Mutating a minibinder against a Knr4/Smi1-like domain-containing protein from Alteromonadales

Target sequence: MIKLLPTEYKEYLEFTKIYYGETSLDNADYFDLEPLHSIQELNDDIKINEYVPGFIAFASNGGGEIYAFNPAGEIFLLPLIGMANDTAIKVADSWQHFLNHVVST

Starting binder: GSENESEEEVIEALKKRIEQLKNFIRLYLKMKKRGRARPIDFKKLYELAAAKQSEEVREQLRKIFEAAAKNDNLEDVLALL

Co-folded model of the target and the binder:
């Protein structure tokens, strides 16, 4: 599962102190990044491979939606209830795109 | 098709959505322990669950989500599901 995370995201997690915040992205607002050591448990708990094979969840918004990378490294917001490819909403082209829109506190 | 096939399809659709609701509640309780859970909008969750479902499935989901919304204790909701 960890191998599905983009290299730039794993590098970000290695040094960051910012694990939650807000974004200015369309259809995205709050995020809370899952610690790297818990990524496997998160994806197993939500059964992501049953509903959207190839995605890897890495964050939540605390309100019933999760952020996930697709195989190309694009970022989607997925509902935990009704999770499917046709309910996924693309919010960013890459981790760098997402990070560029994190709002400073 | 037969009434039994239609009933099986309804049951399977309900099982899938109930499992997703349980997954949501488990993650929500985890986030609550971390101090970062946001208020639950059960009406919005119902609309997501019921999207593109038959009227029979939508009716049963409405009952489930209304019952969940009435309970102050999500651990109790999880145990009932």
């Amino acid at each position: 599962m960890i191998k599905l995370l983009p290299t730039e995201y794993k590098e970000y997690l290695e040094f960051t102190k910012i694990y939650y915040g807000e974004t200015s992205l369309d259809n995205a607002d709050y995020f809370d990044l899952e610690p790297l050591h818990s990524i496997q448990e998160l994806n197993d708990d939500i059964k992501i491979n049953e509903y959207v094979p190839g995605f890897i969840a890495f964050a939540s918004n605390g309100g019933g939606e999760i952020y996930a990378f697709n195989p190309a490294g694009e970022i989607f917001l997925l509902p935990l209830i009704g999770m499917a490819n046709d309910t996924a909403i693309k919010v960013a082209d890459s981790w760098q795109h997402f990070l560029n829109h994190v709002v400073s506190t | 098709g037969s009434e039994n096939e239609s009933e099986e399809e309804v049951i399977e659709a309900l099982k899938k959505r109930i499992e997703q609701l349980k997954n949501f509640i488990r993650l929500y309780l985890k986030m609550k322990k971390r101090g970062r859970a946001r208020p639950i909008d059960f009406k919005k969750l119902y609309e997501l669950a019921a999207a593109k479902q038959s009227e029979e499935v939508r009716e049963q989901l409405r009952k489930i989500f209304e019952a969940a919304a009435k309970n102050d204790n999500l651990e109790d909701v999880l145990a009932l599901l």

Nothing was measured in the lab: every structure and effect described here is a computed prediction.

1. The first variant combined K16W and F24M in the binder's first helix. K16 had rested against target Y51, and F24 against target G64, L80 and I81. It ranked lower than its parent, the starting design. Both replacements kept those partners, so the contacts did not explain the drop, though methionine may have filled the space less well than a flat ring.

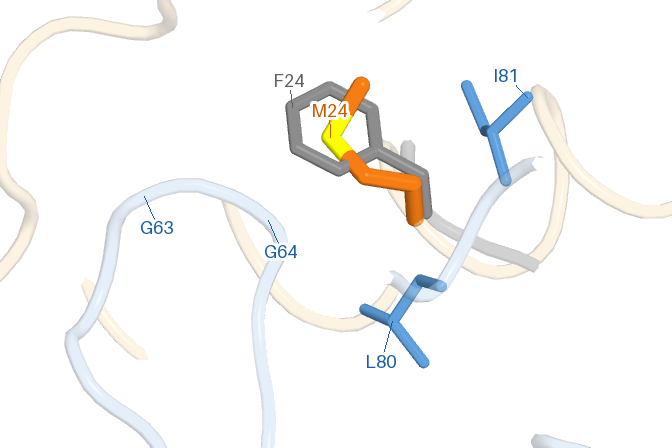
F24M beside target G63, G64, L80 and I81, with the old side chain in gray, the new one in orange and target residues in blue. The close-ups each come from a single predicted structure, whose polar contacts are dashed; the text counts only contacts that most of the models share.

2. Y28H and A49I replaced binder residues that had only grazed target G62 and I81, respectively. The predicted effect was strongly negative. H28 found no steady partner. I49 pressed on target I81, but binder L21 and F24 lost that residue, and binder K16 lost target Y51. The larger side chain at 49 may have crowded its neighbors off I81.

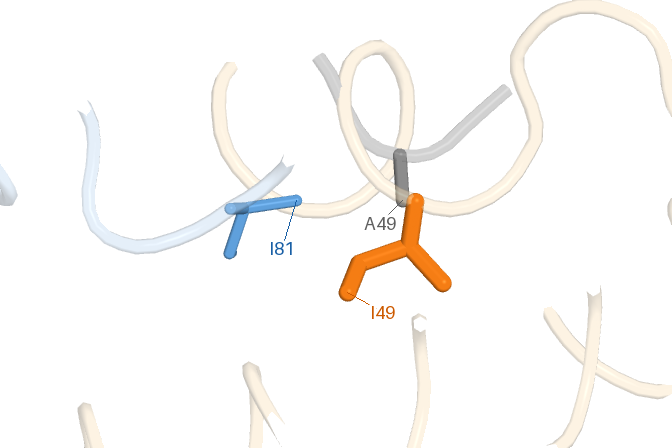
A49I near target I81, with the old binder laid onto the new pose.

3. Next came R17Y and L48F. Binder R17 had brushed target I81 and G82, while L48 lay against target P79. This variant ranked far worse. Y17 settled on target G82 and F48 stayed on P79, leaving no obvious cause in the contacts. One or both rings may have been too bulky.

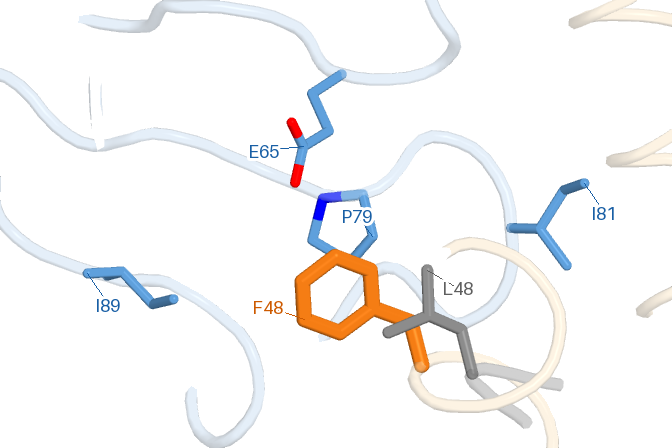
L48F with target E65, P79, I81 and I89.

4. L45I and L48Q changed two leucines in the binder's second helix, which had touched target I81 and P79, respectively. Predicted binding was essentially unchanged, and the parent stayed. I45 still met I81, while Q48 kept P79 and added a hydrogen bond to target E65. Glutamine seemed an acceptable fit between a proline and an acid, though the two mutations could have offset each other.

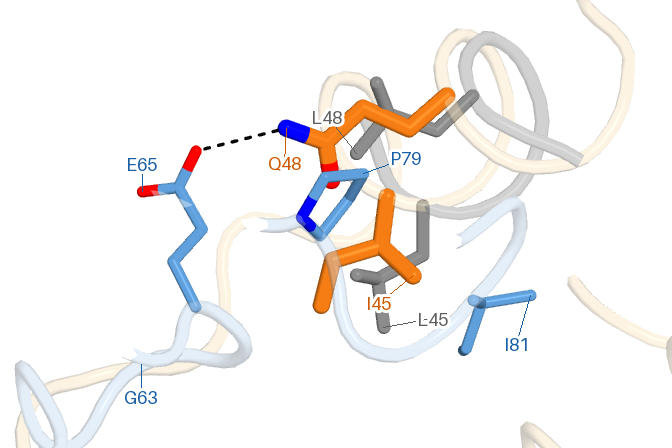
L48Q and L45I with target G63, E65, P79 and I81.

5. This variant carried F24L, M31F and A49L. In the parent, F24 covered target G64, L80 and I81, M31 leaned on target D32, and A49 just reached I81. It ranked much lower. No reliable bound pose emerged, so new contacts could not be read. It did repeat two features of earlier losses, removing the ring at 24 and enlarging residue 49.

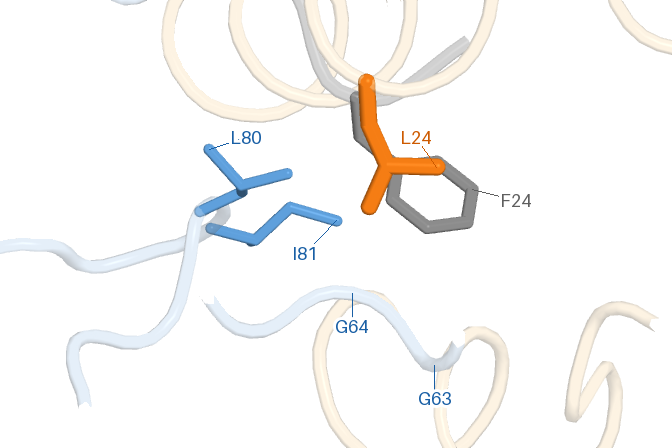
F24L with target G63, G64, L80 and I81.

6. E19D, M31H and K52N were tested together. Binder E19 and K52 had formed salt bridges with target K47 and D86, respectively, and M31 had touched target D32. Predicted binding was reduced. D19 preserved its bridge, but N52 had no steady contact and H31 only skimmed target D32, E34 and S60. Binder R38 also lost its backbone hydrogen bond to target G62. Giving up that bond and a charge pair plausibly outweighed a new hydrogen bond from binder N23 to the backbone of target D45.

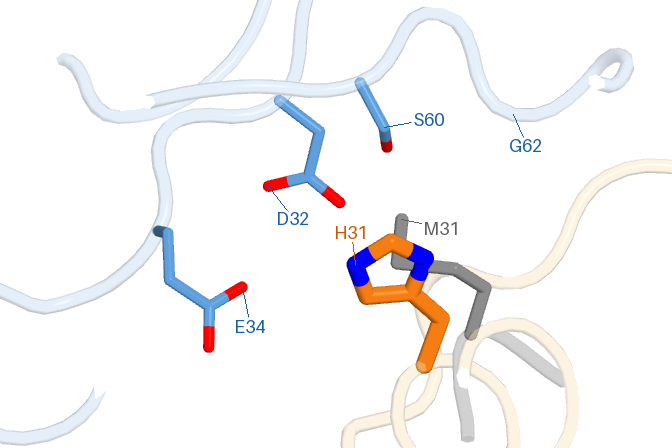
M31H with target D32, E34, S60 and G62.

7. Y28W was joined by R36P and A37P in the loop after the binder's first helix. Y28 and A37 had lightly touched target G62, while R36 lay against target Y20 and formed a salt bridge with target D32. The effect on predicted binding was large and negative. W28 still only grazed G62, neither proline held a contact, and binder R38 lost its backbone bond to G62. Consecutive prolines restrict a backbone severely, so they probably reshaped the loop as well as removing its charge pair with D32.

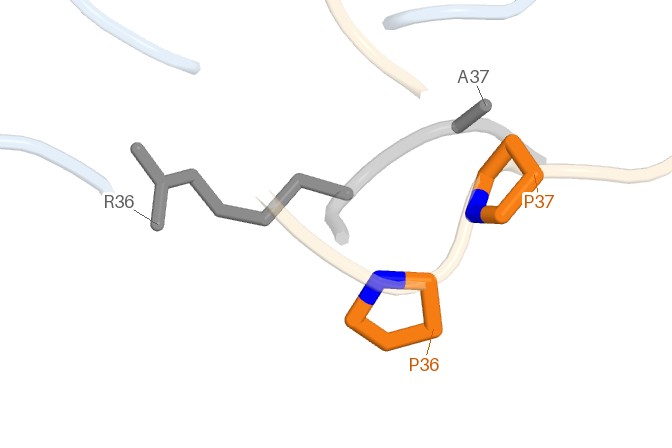
R36P and A37P, with the old binder laid onto the new pose and no target residue close enough to draw.

8. R34W, R36Q and L45F replaced the binder arginines paired with target E34 and D32, plus a leucine on target I81. The variant was predicted to diminish binding sharply. W34 made no steady contact, Q36 hydrogen-bonded to target Y30, and F45 spread across target G63, G64, E65 and I81. Binder E19 gained a hydrogen bond to target Y51 but came near the like-charged target E50. The lost salt bridges were a likely cost, although the bulk of F45 could also have hurt.

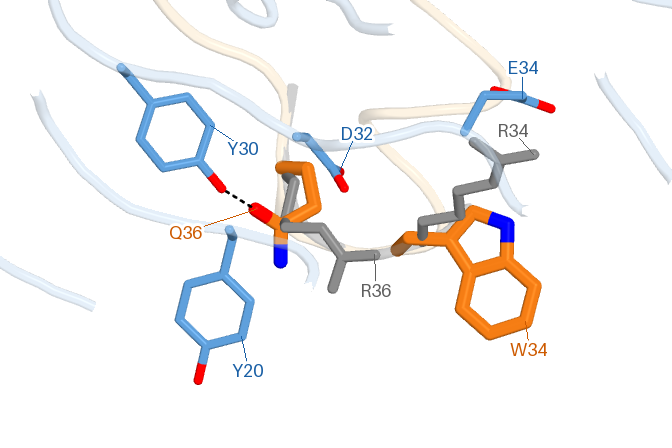
R36Q and R34W with target Y20, Y30, D32 and E34.

9. R36K was paired with L48Q. Binder R36 had contacted target Y20 and D32, and L48 had contacted target P79. The variant ranked higher and became the parent, carrying both mutations forward. K36 kept the salt bridge with D32 but no longer touched Y20, and binder M31 came off D32. Q48 again added a hydrogen bond to target E65 while staying on P79. That bond may have helped, but L48Q had given no net gain alongside L45I, so the credit remained uncertain.

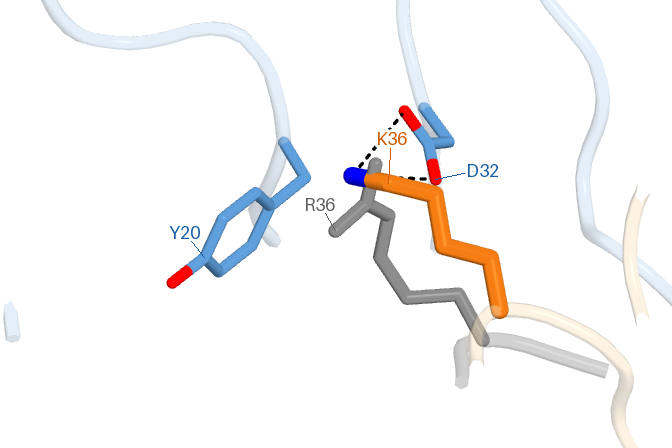
R36K with target Y20 and D32.

10. Q20G and R34Q both fell in the binder's first helix. Q20 had nestled against target Y51 and I81 and hydrogen-bonded to the backbone of target G82, while R34 paired with target E34. The result ranked worse than the new parent. G20 scarcely reached target L80 and I81, Q34 had no steady partner, and binder R38 let go of target G62. Losing both polar anchors probably mattered, and glycine also tends to destabilize a helix.

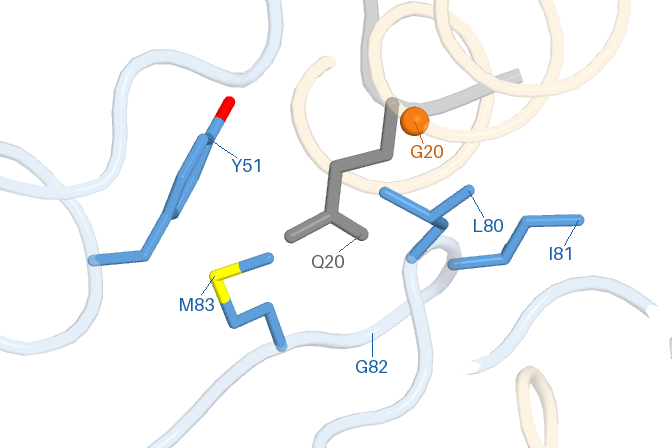
Q20G with target Y51, L80, I81, G82 and M83.

11. L21V, F24H and L27Q altered the binder's nonpolar face, where L21 met target I81, F24 met target G64, L80 and I81, and L27 met target L42. Predicted binding fell steeply. V21 and H24 kept the same partners, Q27 touched L80 instead of L42, and binder K30 traded its salt bridges with target E41 and D45 for one with target E34. Smaller or more polar side chains likely covered this greasy surface poorly.

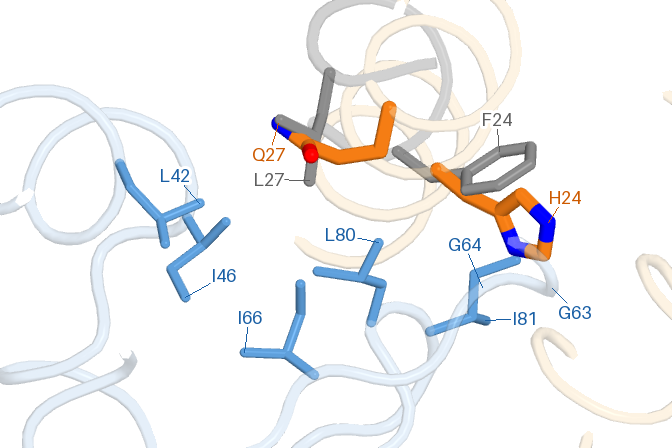
F24H and L27Q with target L42, I46, G63, G64, I66, L80 and I81.

12. L21Y and A49L enlarged two binder residues that both rested on target I81 in the parent. The variant ranked far lower. It gave no trustworthy pose, so any explanation was tentative, but two larger side chains may have left I81 too little room.

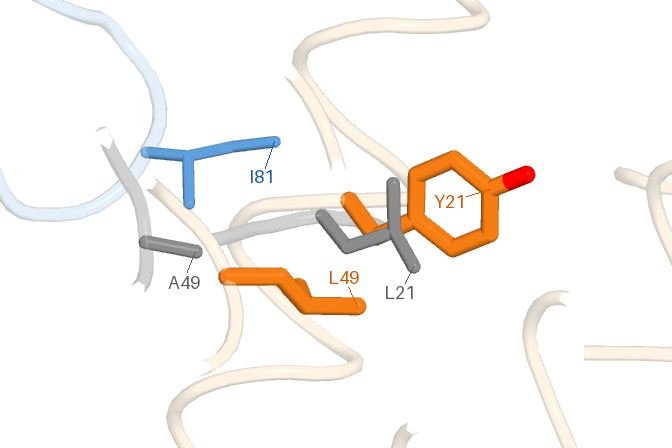
A49L and L21Y near target I81.

13. R38L was combined with A49W. Binder R38 had lain on target Y30 and G62, with a backbone-to-backbone hydrogen bond to G62, and A49 had touched target I81. The predicted effect was heavily negative. L38 retained G62 and the bond but lost Y30. W49 contacted I81, while binder L21 lost it and binder K16 and Q20 lost target Y51. The resemblance to variant 2 again suggested crowding at 49.

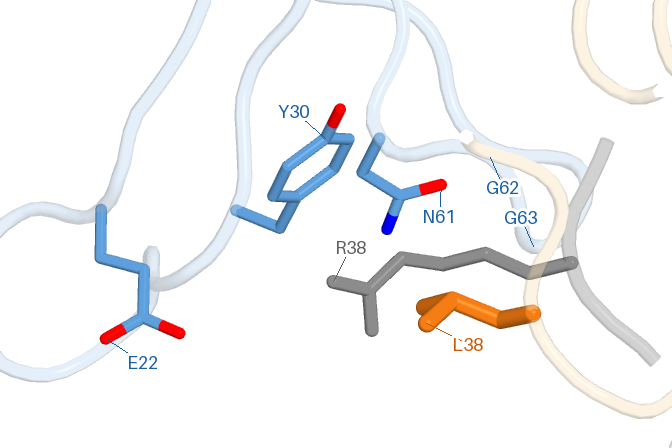
R38L with target E22, Y30, N61, G62 and G63.

14. Here R38L came with K16W and L21I. The original residues had touched target Y30 and G62 (R38), Y51 (K16) and I81 (L21). This combination ranked lower. W16 and I21 held their partners, but L38 kept only its packing against G62, without Y30 or the backbone bond. Arginine's long, flat-ended side chain may suit the tyrosine better, though K16W had also appeared in an earlier loss.

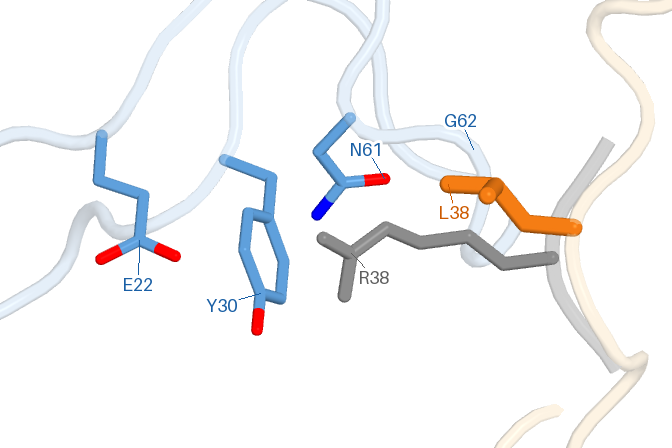
R38L with target E22, Y30, N61 and G62.

15. K30M, R38N and F65Y touched three parts of the binder. K30 had bridged target E41 and D45, R38 had held target Y30 and G62, and F65 in the third helix had rested on target I81. Predicted binding was greatly reduced. M30 only brushed target E34, N38 had no steady contact, and Y65 stayed on I81. Binder Q48 also lost its bond to target E65, and binder L21 came off I81. Stripping two positive charges from a binder facing an acidic surface was a plausible cause.

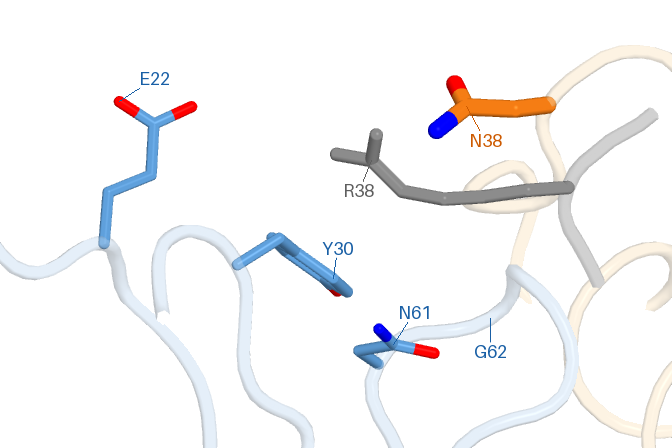
R38N with target E22, Y30, N61 and G62.

16. The next variant carried L21M, L27F and K36R. In the parent, L21 touched target I81, L27 touched target L42, and K36 paired with target D32. It was predicted to boost binding, and it became the parent with all three changes. M21 stayed on I81, while F27 reached target S60 and I66 as well as L42. The restored R36 kept the salt bridge, regained target Y20 and hydrogen-bonded to target Y30. The ring at 27 probably filled space that leucine had left open, but no mutation was isolated.

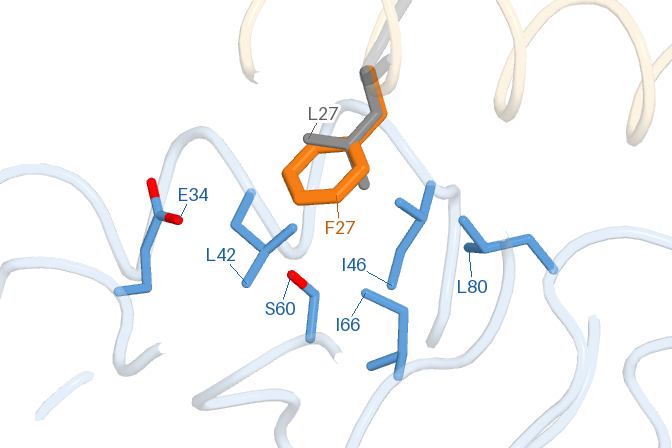
L27F with target E34, L42, I46, S60, I66 and L80.

17. E55S and I64V changed third-helix binder residues with no steady target contact. The ranking hardly moved, and the parent was retained. Neither replacement engaged the target, which likely explained the indifference.

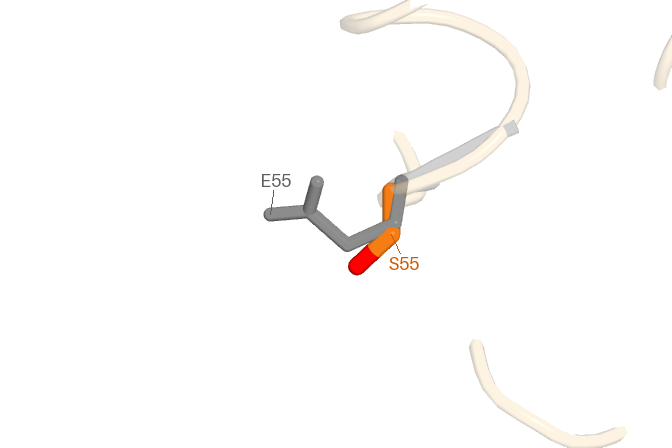
E55S, with no target residue near enough to draw.

18. S6T, near the binder's N-terminus, and Q60K, in its third helix, replaced residues that also lacked steady target contacts. Predicted binding stayed about level, so neither was kept. T6 and K60 made no lasting contacts either, presumably being too far from the interface to matter.

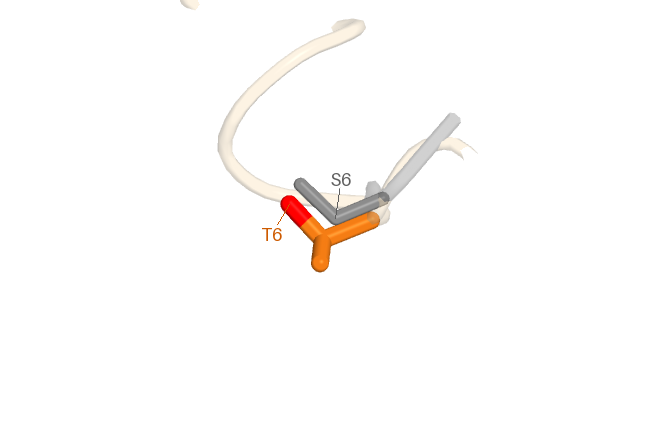
S6T, with no target residue within drawing range.

The best design overall was variant 16, which differed from the start by L21M, L27F and L48Q. It ranked far better than the starting binder, and its interface was predicted with confidence.

Final binder: GSENESEEEVIEALKKRIEQMKNFIRFYLKMKKRGRARPIDFKKLYEQAAAKQSEEVREQLRKIFEAAAKNDNLEDVLALL

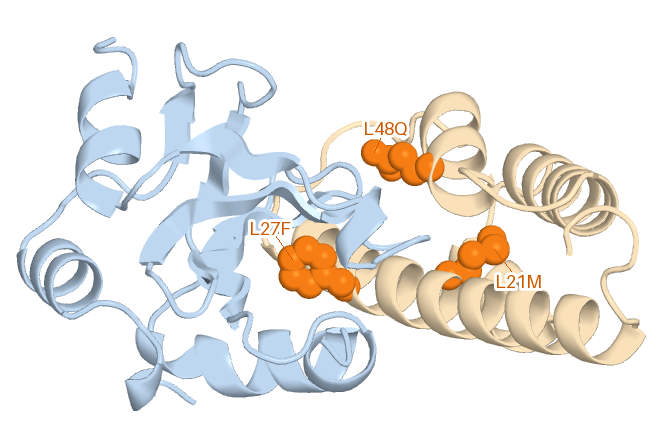
The whole final complex, with the target in pale blue, the binder in pale orange and side chains that differ from the start as orange spheres.

Mutations always came in groups, so the lessons for single positions are inferences. The predictions favored a close nonpolar fit around target I81, supplied by binder M21, F24, A49 and F65, with F24 also covering target G64 and L80. They favored a second phenylalanine at binder 27, against target L42, S60 and I66. Glutamine suited binder 20, where it bonded to the backbone of target G82 and M83, and binder 48, between target P79 and E65.

Around that core, the predictions favored positive binder residues facing target acids: K30 with E41 and D45, R34 with E34, R36 with D32 (lysine also served), K44 with E65, and K52 with D86. Binder R38 held target Y30 and G62 from the loop.

The changes to avoid were enlarging binder A49, replacing F24 or R38, putting prolines at 36 and 37, and neutralizing the charge at 30, 34, 36 or 52. Every variant that did one of these ranked lower, while the substitutions tried away from the interface made little predicted difference.